Client: What surface of the target does the binder cover?

Consultant: A largely hydrophobic patch on a FeoA domain protein from Clostridium, where a methionine-rich helix lies beside an exposed strand edge. The structures and outcomes here are all model predictions, so experiments might show something different.

Client: The target sequence is: MFANLSMNKLRKSKNMSESKNRLPVHKFGVNLTEIEVGKSAKVRELQGNTILIKMLKSMGIIPDTIIIKKSAILAEGPIVIEKGPMQFAVGYEMARNIIVDPI

The starting binder, an 86-residue minibinder, is: MKPVLFMKSKEKDYNRVVIAYEAKSGNVYTISLIYDKITDEYFYILRVWREGEEPEVLEEKKISREEYERLKKGDIEALKNWMENS

Co-folded model of the target and the binder:
């Protein structure tokens, strides 16, 4: 009786079948590489490697945290953000995994 | 080897630097460097972060100012040994 998985139909209607034009529309904010230097943003979600996510959270980078983008190096170099007395230089790929809402 | 994250924090009574490296295993290693402004002492803490576990302190010691500045610049021979063996 418990093996009825009809509740999975919501996920199926969101995901494409082979016959539909169904690339998902992004509903998330932008990532850290996509905001302007000098702007503040609120952290929405951390993605990617779960160990790195745990480490970032231990340092206070968690959802709803306000950060300031301080600098970015051209050619996909490190991105510097500031949170209170802390400055973080994050690698470009990690920055792509930090989802934010611009302020 | 390049760090995946460098953090610095300047506090009233201490400065802290954290440098994070991702090993091929997927584990993460962090070096924490602490300068105690009151005692004029420098400290080093090496941790490994593993899936499903609290981080483990692998090494903790008092260091010289020279070693603090060297490590802060990324001269990390000892860490390379840890990462290659785990």
């Amino acid at each position: 009786m418990f093996a009825n998985l009809s509740m999975n139909k919501l996920r199926k209607s969101k995901n494409m079948s082979e016959s539909k034009n169904r690339l998902p529309v992004h509903k998330f904010g932008v990532n850290l590489t996509e905001i302007e230097v000098g702007k503040s943003a609120k952290v929405r979600e951390l993605q990617g490697n779960t160990i790195l996510i745990k480490m970032l959270k231990s340092m206070g980078i968690i959802p709803d945290t306000i950060i300031i983008k301080k600098s970015a190096i051209l050619a996909e170099g490190p991105i510097v953000i500031e949170k209170g007395p802390m400055q973080f230089a994050v690698g470009y790929e990690m920055a792509r995994n930090i989802i934010v809402d611009p302020i | 080897m390049k760090p995946v994250l460098f953090m610095k924090s300047k506090e009233k009574d201490y400065n802290r630097v954290v440098i994070a490296y991702e090993a091929k295993s997927g584990n993460v290693y962090t070096i924490s460097l602490i300068y105690d402004k009151i005692t004029d002492e420098y400290f080093y803490i090496l941790r490994v972060w593993r899936e499903g576990e609290e981080p483990e302190v692998l090494e903790e010691k008092k260091i010289s100012r020279e070693e603090y500045e060297r490590l802060k610049k990324g001269d990390i021979e000892a860490l390379k040994n840890w990462m290659e063996n785990s």

How do they fit together?

Consultant: The binder's first strand pairs with the target's edge through backbone hydrogen bonds to P85, Q87, A89 and G91, while its sheet covers the helix around target M55. Each variant is compared with the reference, the best design so far.

Client: What about L5M+A20I? Binder L5 nestles among target M55, M59, F88, V90 and M94, and A20 touches target M55.

Consultant: By the model, this variant is less likely to bind. Binder M5 reaches target L56 but loses M59 and M94, while I20 still meets M55. Leucine may fit the hollow better, though the extra bulk at 20 could also matter.

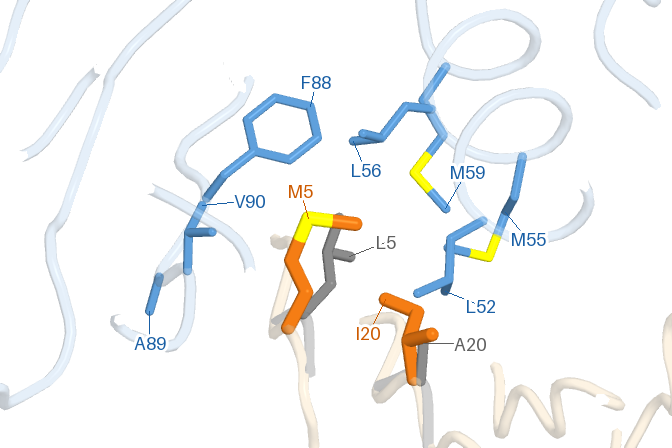
L5M+A20I near target M55, M59 and F88, with old side chains gray, new ones orange and target residues blue. Only one of the repeated predictions is pictured each time, with dashes for its possible hydrogen bonds; the description keeps to bonds found in a majority of the models.

Client: And K8L+R47S+W49Y? Binder K8 lies against target Q87, R47 has no steady contact, and W49 covers target K54, M55 and S58.

Consultant: The predicted chance of binding falls. Binder L8 keeps only the backbone bond to Q87; Y49 stays on K54 and M55 and hydrogen-bonds to S58. Tryptophan's broader ring may cover the helix better, but its effect isn't isolated.

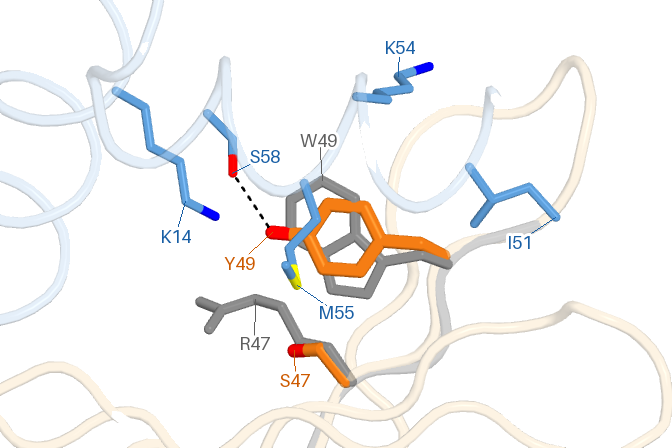
W49Y and R47S, with target K54, M55 and S58.

Client: Next is L5Y+E51K+E54D. Binder L5 fills that hollow, E51 contacts target T50 and I51, and E54 forms a salt bridge with target K54.

Consultant: The model finds this far less likely to bind. Binder Y5 loses target M59, K51 loses the hydrogen bond to T50, and D54 keeps the bridge. A bulky, polar-tipped ring plausibly suits the greasy hollow poorly, and the new lysine might be repelled by target K54.

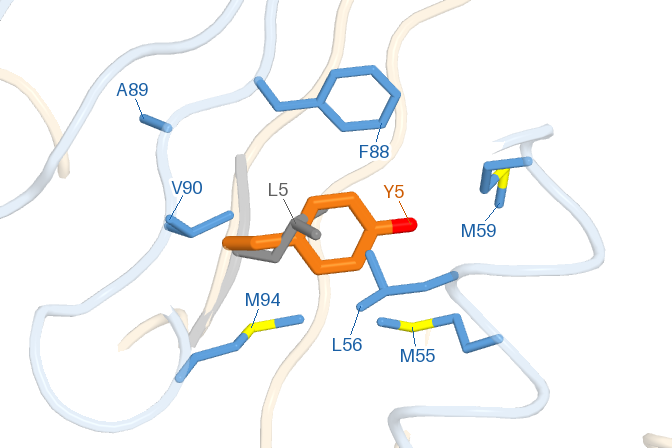
L5Y among target M55, M59, F88 and V90.

Client: How does M7Y+V28M fare? Binder M7 touches target M59, M86 and F88; V28 touches target I51 and L52.

Consultant: Binding becomes less likely in the prediction. Both keep their partners and binder M28 adds target M55, but elsewhere V4 loses target M94 and W49 loses S58. The larger side chains may disturb neighboring packing.

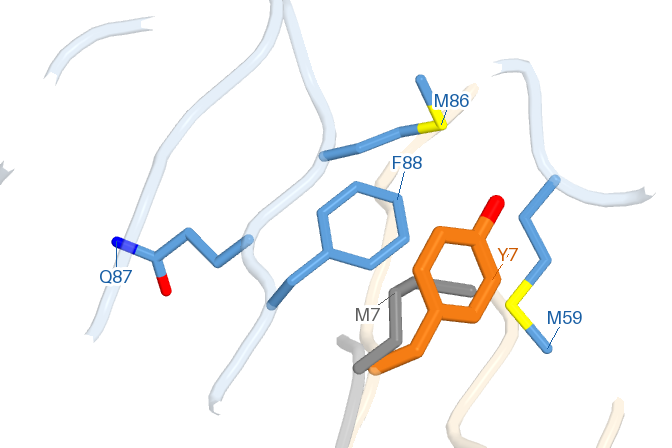
M7Y beside target M59, M86 and F88.

Client: What of K8R+E54P, replacing the lysine on target Q87 and the glutamate bridging to target K54?

Consultant: It is about as likely to bind, by the model. Binder R8 adds a hydrogen bond to Q87, while P54 hardly reaches K54. Either the bridge matters little or the changes offset each other.

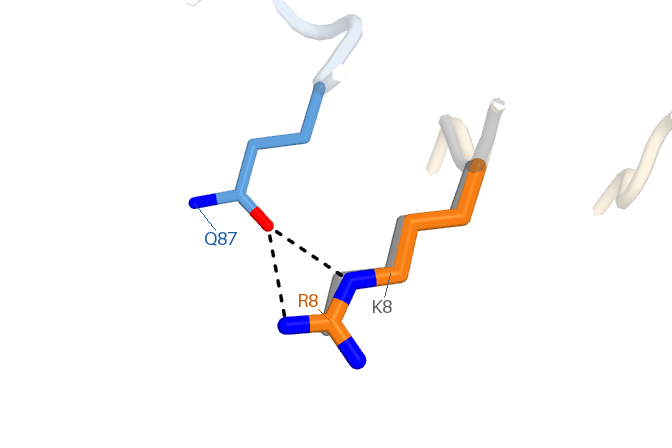
K8R next to target Q87.

Client: And K8E+E22Q? Binder K8 rests on target Q87, and E22 hydrogen-bonds to target N49.

Consultant: This one is predicted to be more likely to bind, and becomes the reference. Binder E8 retains just the backbone bond, and Q22 only grazes target N49 and L52. The contacts don't explain the gain, and neither substitution can take sole credit.

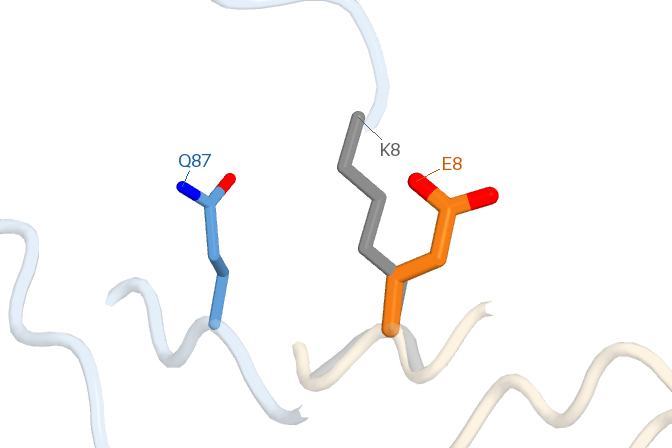
K8E with target Q87, the old binder overlaid on the new pose.

Client: Then M7V+R16I+E51G? Binder M7 spans target M59, M86 and F88, R16 has no steady partner, and E51 meets target T50 and I51.

Consultant: The model rates it less likely to bind. Of those three partners, binder V7 keeps only F88, and I16 has none. G51 makes a backbone bond to target K54, but W49, E53 and E54 all lose that lysine. Valine may be too short, and glycine may loosen the loop.

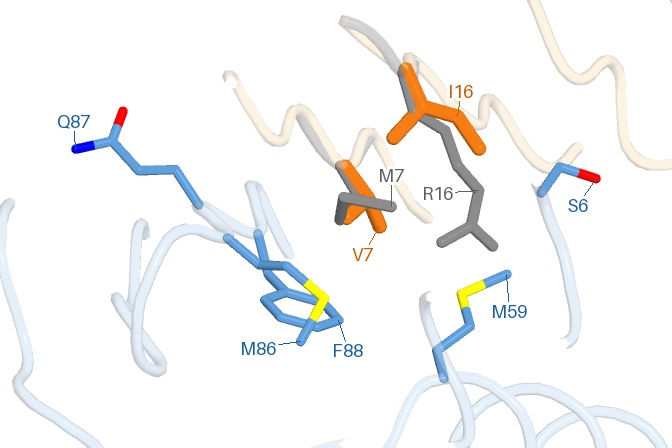
M7V and R16I, with target M59, M86 and F88.

Client: What happens with Y21P+N27H? Binder Y21 has no steady target contact, and N27 just brushes target I51.

Consultant: The predicted likelihood of binding drops sharply. Contacts at both positions stay as they were, but binder V4 and L5 lose target M94, and A20 loses M55. Proline lacks a backbone NH, so it probably disrupts the binder's second strand.

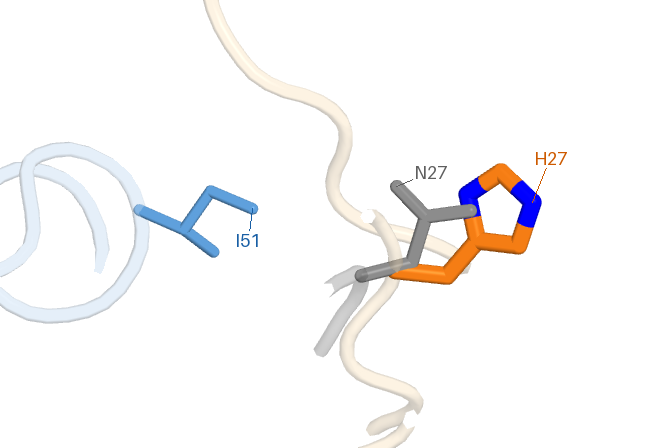
N27H near target I51.

Client: How about E54L+G74D? Binder E54 pairs with target K54, while G74, in the binder's helix, has no steady target contact.

Consultant: This variant is much less likely to bind, the model says. Binder L54 gives up the bridge, and D74 finds no target partner. Since the E54P variant loses the bridge without evident cost, I suspect aspartate fits poorly into the binder's own fold.

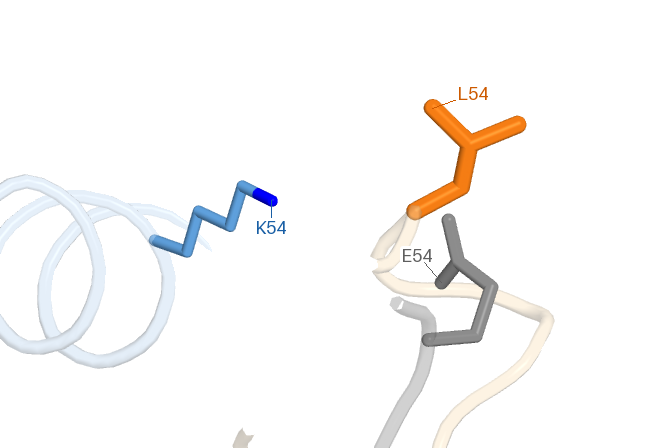
E54L beside target K54.

Client: And P3L+Y14R+D75F? None of these binder residues steadily touches the target.

Consultant: The model makes it more likely to bind, so it is the new reference. The new residues make no steady contact either, but the pose shifts. Binder F6 and E8 gain target M1, and K10 bonds to the P85 backbone; binder L5 loses target M94, M7 loses M59, and V28 loses L52. The benefit is presumably indirect, through the binder's shape.

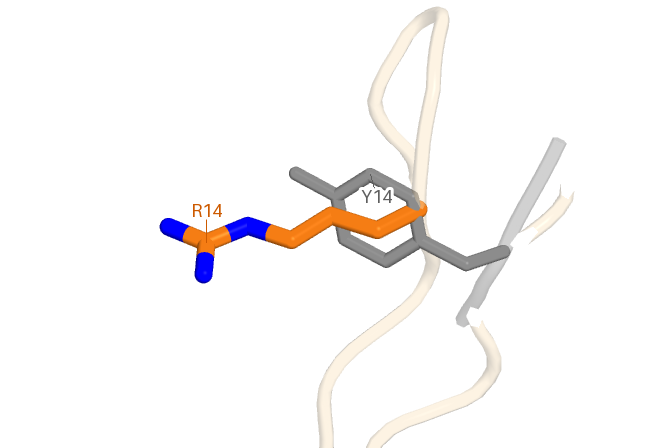
Y14R, with no target residue close enough to draw.

Client: What about E8R+K10Y+K80I? Binder E8 contacts target M1 and Q87, K10 bonds to target P85, and K80 touches target L5.

Consultant: Predicted binding is essentially unchanged. Binder R8 trades M1 for F2 and keeps its backbone bond, Y10 barely reaches P85, and I80 stays on target L5. Charge at position 8 seems not to be decisive.

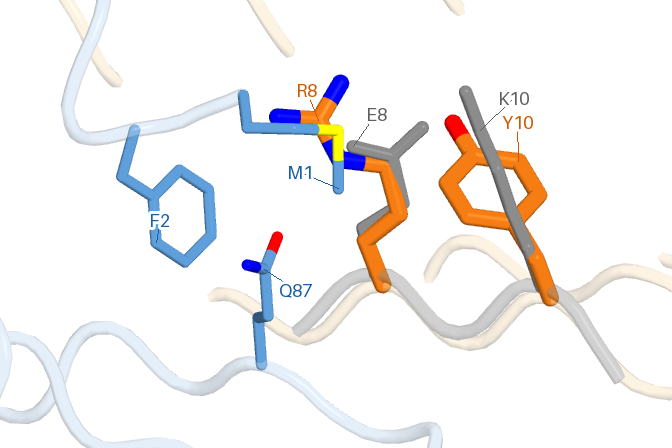
E8R and K10Y, with target M1, F2 and Q87.

Client: And F6Y+E54I? Binder F6 lies on target M1 and F2 and bonds to the A89 backbone; E54 bridges to target K54.

Consultant: The model sees no real difference. Binder Y6 keeps only the backbone bond, and I54 forms no bridge. Both lost interactions appear dispensable, and the mild outcome strengthens the suspicion about G74D.

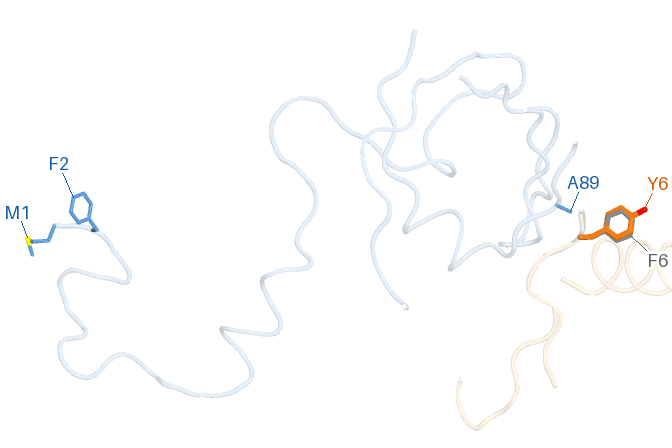
F6Y with target M1, F2 and A89.

Client: How does E8L+S86N do? Binder E8 meets target M1 and Q87, and S86 touches target G77.

Consultant: Its modelled chance of binding matches the reference. Binder L8 loses M1 but keeps the Q87 backbone bond, which needs no particular side chain, and N86 still meets G77.

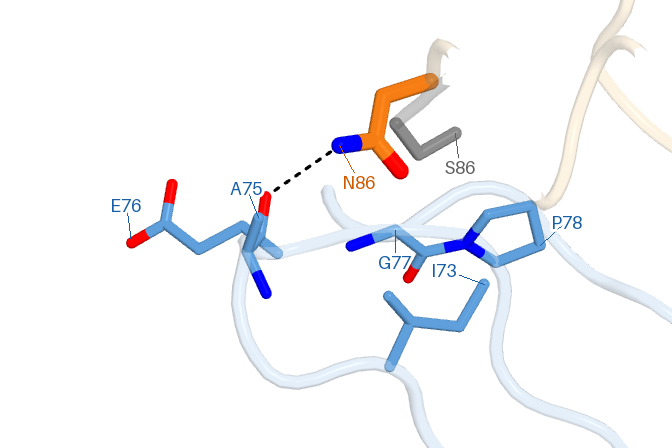
S86N near target G77 and P78.

Client: What of V4I+E8Q+N27S? Binder V4 contacts target G91 and M94, E8 contacts M1 and Q87, and N27 skims target I51.

Consultant: It is neither more nor less likely to bind, by the model. Binder I4 and S27 behave like their predecessors, while Q8 loses M1. Position 27 seems tolerant, pointing further toward proline as the trouble in Y21P+N27H.

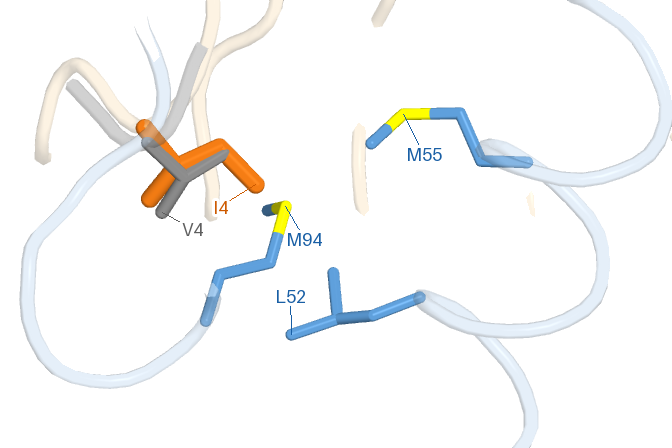
V4I near target L52, M55 and M94.

Client: And S9A+E53L? Binder S9 touches target M86, and the E53 backbone bonds to target K54.

Consultant: The prediction stays level. Both contacts survive, suggesting that neither depends on the original polar side chain.

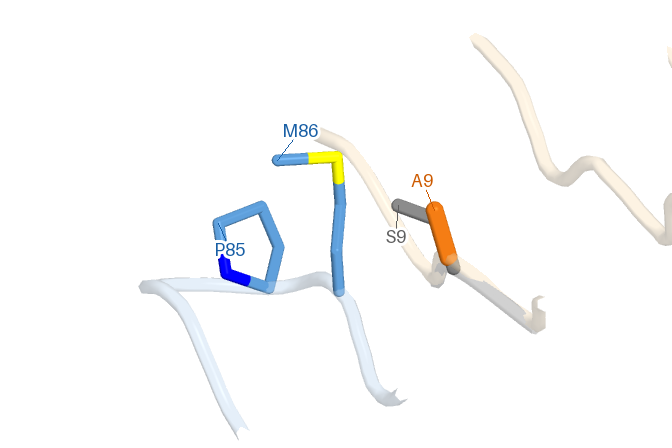
S9A beside target P85 and M86.

Client: What about V18A+L79M? Binder V18 touches target M59, and L79 lies against target M1, F2 and L5.

Consultant: Binding is predicted to be about equally likely. Binder A18 hardly reaches M59, and M79 leaves its partners and only grazes target A89. These contacts seem to contribute little.

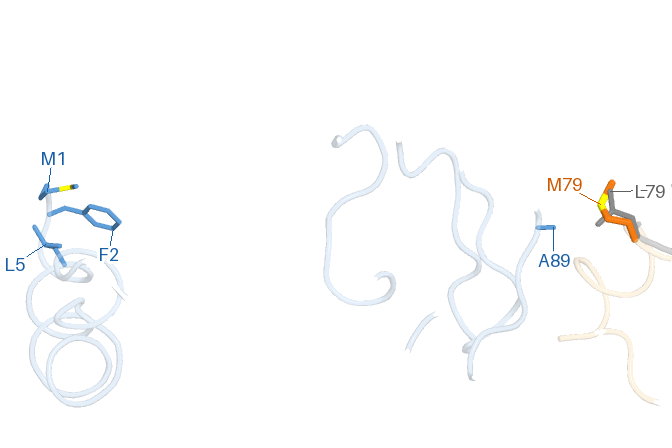
L79M with target M1, F2, L5 and A89.

Client: Which design is best overall?

Consultant: The one carrying K8E+E22Q and P3L+Y14R+D75F. By the model, it is far more likely to bind than the start, with a confidently predicted interface.

Its sequence is: MKLVLFMESKEKDRNRVVIAYQAKSGNVYTISLIYDKITDEYFYILRVWREGEEPEVLEEKKISREEYERLKKGFIEALKNWMENS

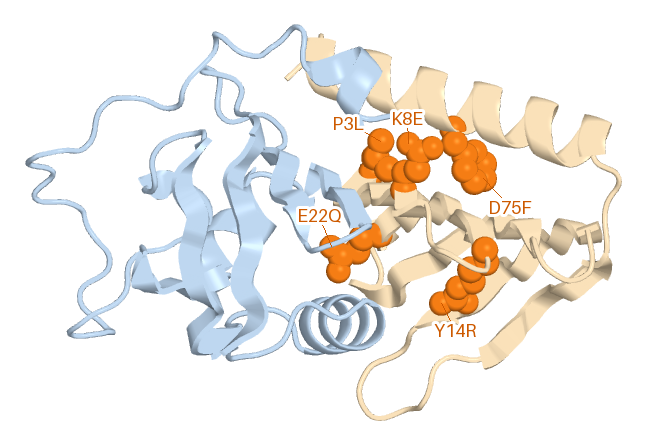
The final complex, with the target pale blue, the binder pale orange and side chains differing from the start as orange spheres.

Client: So what does this target want?

Consultant: The predictions favor strand pairing from binder positions 4, 6, 8 and 10 to target G91, A89, Q87 and P85, with hydrophobic side chains alongside. They favor leucine at binder 5 against target M55 and M59, flexible methionine at 7 against M86 and F88, and tryptophan at 49 across the helix. Compact residues at 20 and 28 meet target M55 and I51. In the binder's helix, W82 covers target P78 and A89 through G91, and M83 meets target L5 and I73, though neither is varied here.

Binder positions 8, 9, 27 and 53 look tolerant, and the salt bridge from 54 looks optional. The predictions argue against tyrosine at 5, tyrosine or valine at 7, lysine or glycine at 51, proline at 21 and aspartate at 74. Because every variant combines substitutions, these preferences remain inferences.